Substitutions in a minibinder against a bacterial UspA domain-containing protein

The binder covers a largely helical surface of a bacterial UspA domain-containing protein, where leucines and an isoleucine lie alongside an arginine, a histidine and a tyrosine.

Target sequence: MGYTSIVCGVTGSAHAQKAALEAAVLAKRDNAKLTYVYAVDVGFLRGSVGGMSTGIAGEGLERLGEHILTYAEQLAQSQGVSPKKIVRRGAALEVLKQVVLEEKADLLVLGHEEQTFFEKALFKGEVEDHIEELKQQTGTEVTVIQ

Starting minibinder, 83 residues: GLTKKEKKILEKALENMKKAKKKTKEGLKGNEKFVELVDRDIAEIFVLAHAKVFAKVKKDKKVLELLGLTEEELEEVIKKALQ

All structures here are computed, and each substitution's effect is inferred from how a model rates the predicted interface, not measured. Each trial alters the best design so far, called the incumbent, and substituted positions are always the binder's.

1. What does I to K at position 45, in helix 2, do? Prediction: Computed binding goes down. The isoleucine rests against target G60, L61 and L64, whereas the lysine variant cannot be placed reliably. A charge probably suits this nonpolar patch poorly.

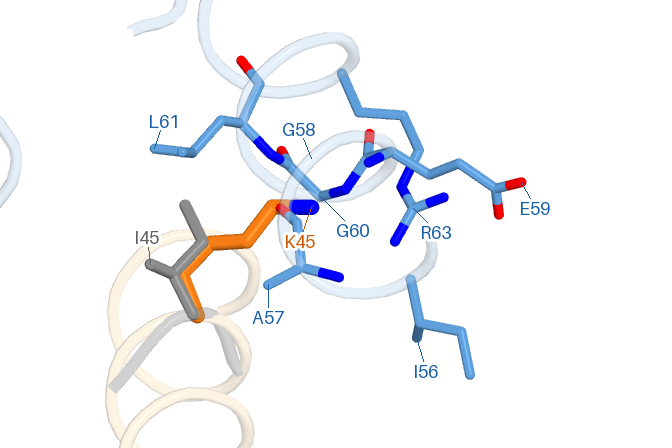
I to K at position 45, overlaid on the earlier pose, with the old side chain gray, the new one orange and target residues, including G60 and L61, blue. Dashes in these pictures mark polar contacts in a single prediction; the description keeps to bonds found in a majority of the models.

2. How does F to Y at position 46, in helix 2, fare? Prediction: Predicted affinity rises sharply, and this variant becomes the incumbent. The phenylalanine has no consistent partner, but the tyrosine meets target F118. The added hydroxyl may help orient the ring for this aromatic contact.

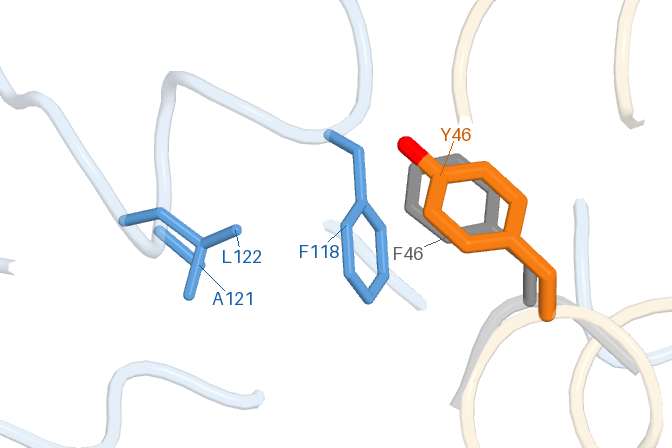
F to Y at position 46, with target F118, A121 and L122.

3. What about T to D at position 24, in helix 1? Prediction: It is computed to be strongly unfavorable. The threonine only grazes target G12 and F123, yet with aspartate the binding mode becomes uncertain. A carboxylate may be costly to shield from water here.

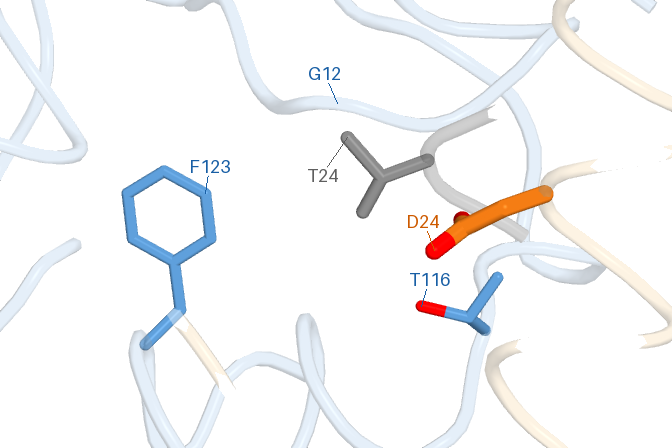
T to D at position 24, with target G12, T116 and F123.

4. What follows from L to F at position 28 (helix 1) with A to E at position 81 (helix 5)? Prediction: The pair greatly underperforms in silico. Binder L28 lies against target Y71 and makes a backbone hydrogen bond to it, while position 81 has no lasting contact. No dependable complex emerges, perhaps because the ring crowds Y71, though neither substitution is tested alone.

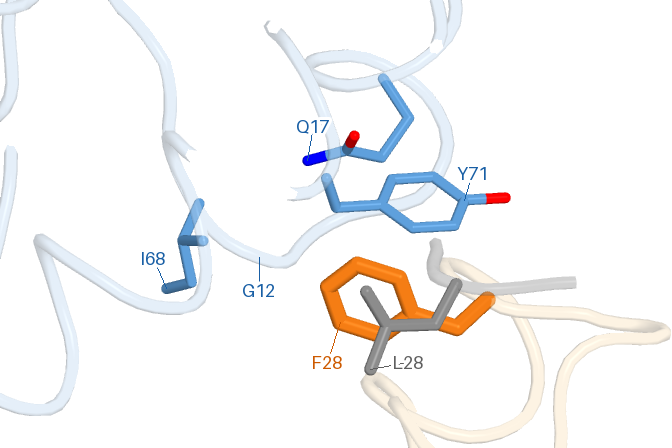
L to F at position 28, with target Q17, I68 and Y71.

5. And F to L at position 34 (helix 2) with K to A at position 80 (helix 5)? Prediction: Computed binding drops steeply. Binder F34 spans target T70, Y71 and Q74, and binder K80 brushes target I56. The variant's placement is unresolved; losing the broad ring is a plausible but unisolated cause.

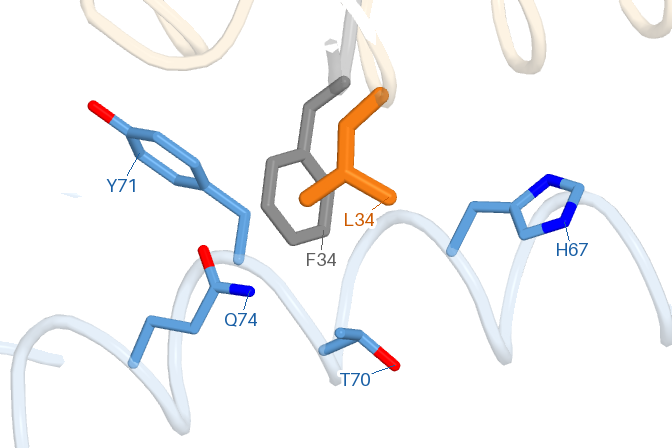
F to L at position 34, with target T70, Y71 and Q74.

6. What is the effect of K to Y at position 19, in helix 1? Prediction: It is predicted to be highly deleterious. The lysine has no regular target partner, so the contacts do not explain why the variant lacks a reliable fit.

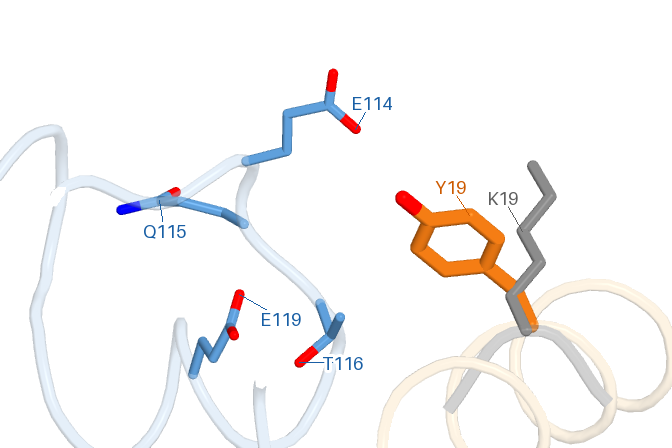
K to Y at position 19, with target E114, Q115 and E119.

7. How does I to V at position 45 compare? Prediction: Predicted affinity falls far below the incumbent's. Valine keeps target G60 and L61 but no longer reaches L64, and binder Y46 loses target F118. Nonpolar character alone seems insufficient here without isoleucine's length.

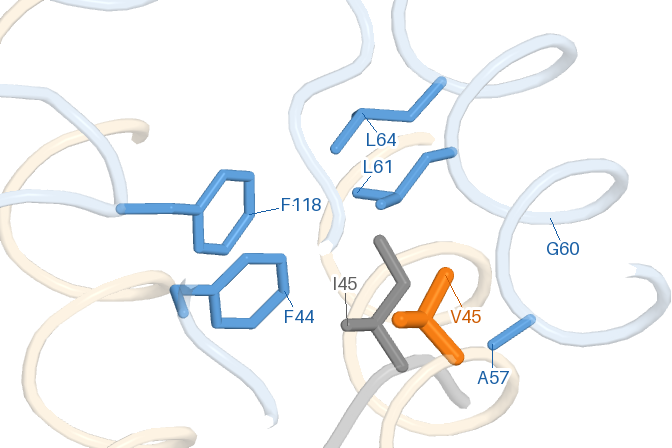
I to V at position 45, with target G60, L61, L64 and F118.

8. What happens with E to G at position 44 and L to R at position 48, both in helix 2? Prediction: Computed binding goes down sharply. In the incumbent, E44 forms a salt bridge with target R63 and L48 touches target I56; the variant has no clear docking position. Glycine removes the charge pair and may loosen the helix, while arginine may repel R63. Either could be responsible.

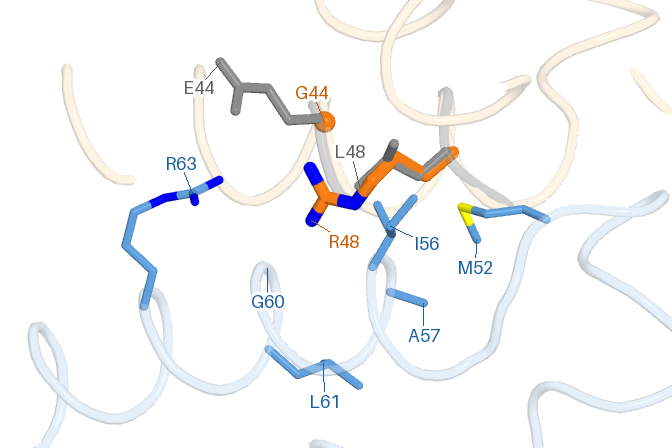
L to R at position 48 and E to G at position 44, overlaid on the earlier pose, with target I56 and R63.

9. What of A to N at position 20 (helix 1) with A to L at position 49 (helix 2)? Prediction: Together they are computed to be very unfavorable. Position 20 trades faint contacts with target L122 and F123 for equally faint ones with T116 and F117. Position 49 goes from skimming target V49, G50 and M52 to sitting against L45 and V49. That added nonpolar contact leaves the result unexplained.

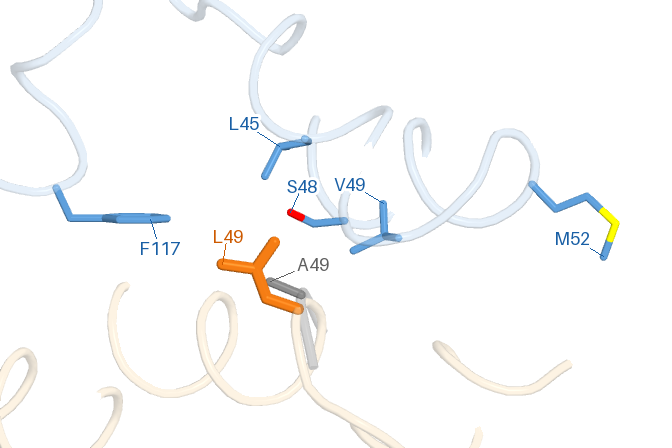
A to L at position 49, with target L45, V49 and M52.

10. Does I to D at position 42, in helix 2, change anything? Prediction: It underperforms in silico by a wide margin. The isoleucine leans on target L64, and the aspartate variant has no trustworthy placement. As at binder position 45, a charge seems ill suited beside this leucine.

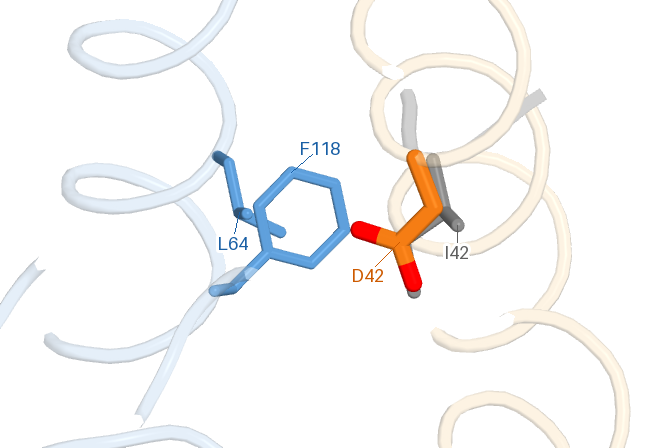
I to D at position 42, with target L64 and F118.

11. How do E to M at position 26 (helix 1) and L to T at position 37 (helix 2) fare? Prediction: Predicted affinity falls steeply. Binder E26 just reaches target A14, and binder L37 lies against target H67. With both replaced, the complex is uncertain. Threonine is shorter and less suited to helices, but its share of the effect is unknown.

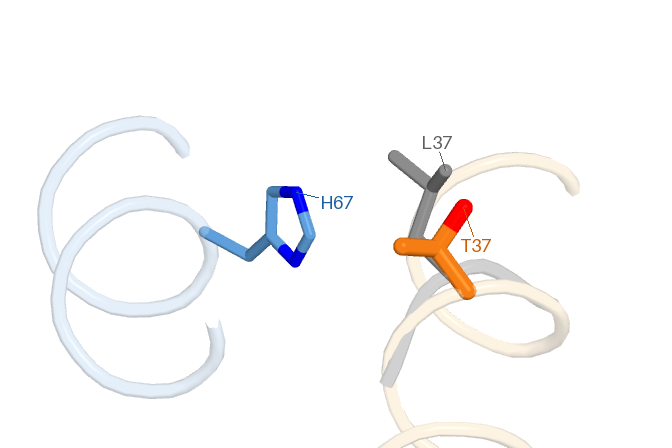
L to T at position 37, with target H67.

12. What does F to A at position 34 do alone? Prediction: Computed binding goes far down. A methyl replaces the ring covering target T70, Y71 and Q74, and no convincing arrangement remains. This isolates the phenylalanine's importance, probably as a broad surface against the target helix.

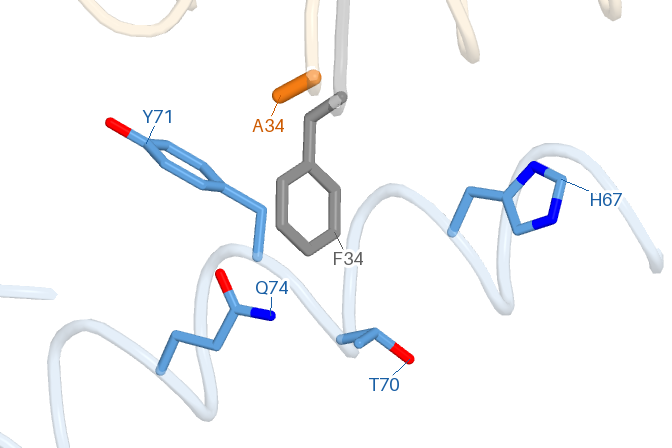
F to A at position 34, with target T70, Y71 and Q74.

13. What about N to Q at position 31, in a loop, with F to Q at position 34? Prediction: The combination is predicted to be strongly deleterious. Both original residues touch target Y71, and the variant cannot be positioned with confidence. Losing the ring could suffice, as in trial 12, so position 31 cannot be judged.

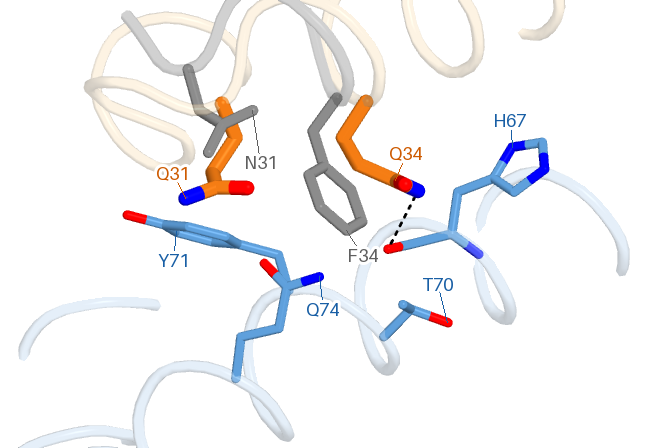
F to Q at position 34 and N to Q at position 31, with target T70, Y71 and Q74.

14. What comes of K to L at position 23 (helix 1) with Y to F at position 46? Prediction: A large fall in predicted affinity. Binder K23 contacts target F123 and forms a salt bridge with target E119, whereas leucine merely grazes target G12. Position 46 loses target F118. Reversing trial 2 probably contributes, and the missing charge pair may too.

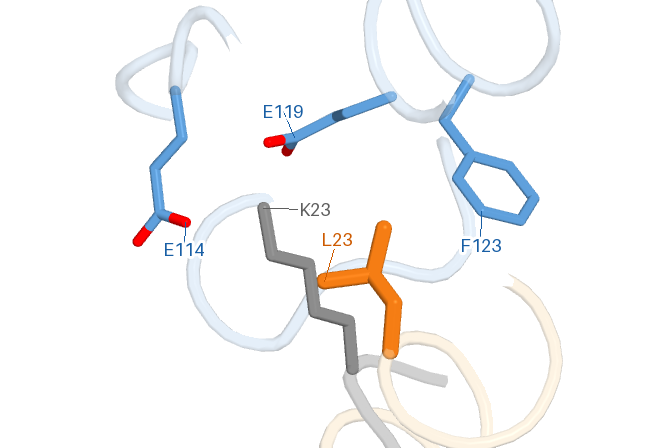
K to L at position 23, with target E114, E119 and F123.

15. And N to L at position 16 (helix 1) with L to T at position 37? Prediction: This variant heavily underperforms in silico. Position 16 has no stable contact either way, and threonine still meets target H67, but binder Y46 parts from target F118. The threonine shared with trial 11 is a suspect, though never isolated.

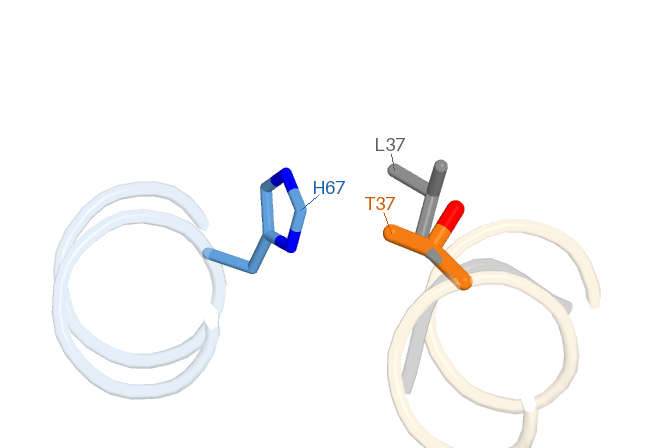
L to T at position 37, with target H67.

16. What happens with K to G at position 29, in a loop, and L to A at position 48? Prediction: Computed binding goes up, and both substitutions join the incumbent. Position 29 stays in marginal contact with target Y71. Alanine keeps target I56 and adds A57, although binder Y46 loses target F118. A smaller side chain may let the helices approach, or glycine may relax the loop; their effects are not separated.

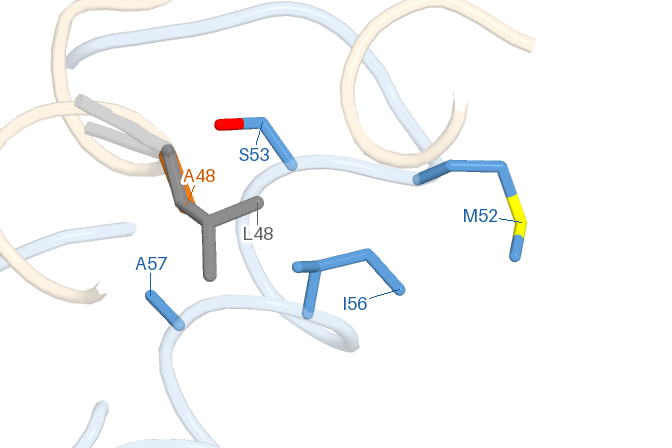
L to A at position 48, with target I56 and A57.

17. How does L to Y at position 37 fare? Prediction: It is computed to be highly unfavorable. Tyrosine touches target H67 as leucine does, while binder I42 gains target F118 and binder A48 loses target A57. The bulkier ring may shift helix 2 on the target.

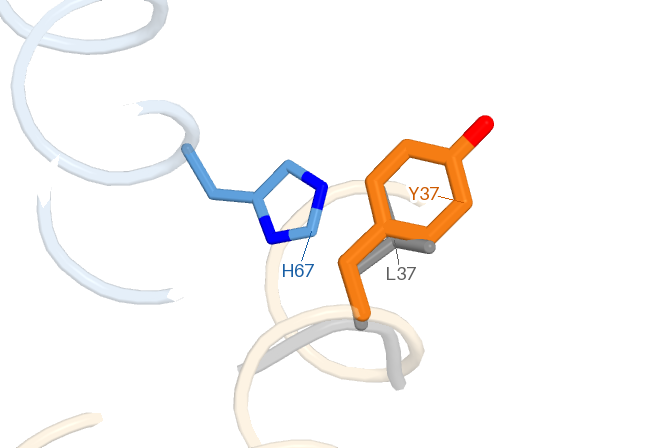
L to Y at position 37, with target H67.

The best design is that of trial 16, which far outperforms the start in silico and has a confidently predicted interface. It carries K to G at position 29, F to Y at position 46 and L to A at position 48.

Final sequence: GLTKKEKKILEKALENMKKAKKKTKEGLGGNEKFVELVDRDIAEIYVAAHAKVFAKVKKDKKVLELLGLTEEELEEVIKKALQ

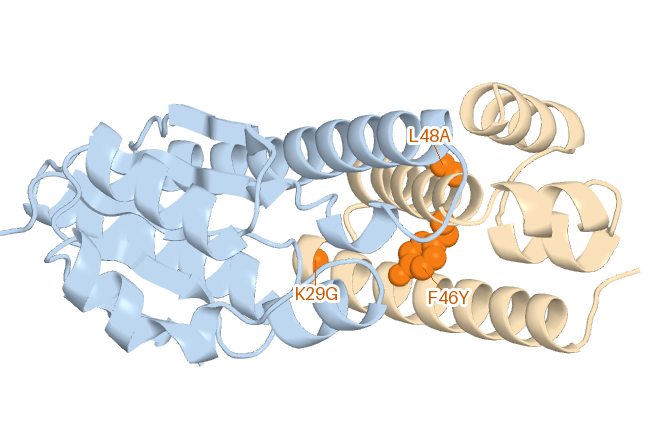
The final complex, target pale blue and binder pale orange, with side chains that differ from the start as orange spheres.

The predictions favor an interface carried by binder helix 2. Nonpolar V38, I42 and full-length I45 gather around target L64. Aromatic binder F34 covers target H67, T70, Y71 and Q74, with leucines at positions 28 and 37 against target Y71 and H67 respectively. Acidic binder D41 and E44 pair with target R63, and D41 also hydrogen-bonds to target H67.

Tyrosine is favored over phenylalanine at position 46, although its contact with target F118 does not persist, and alanine at 48 is favored together with glycine at 29. The predictions argue against aspartate at 24 or 42, lysine or valine at 45, tyrosine at 19 or 37, and removing the ring at 34.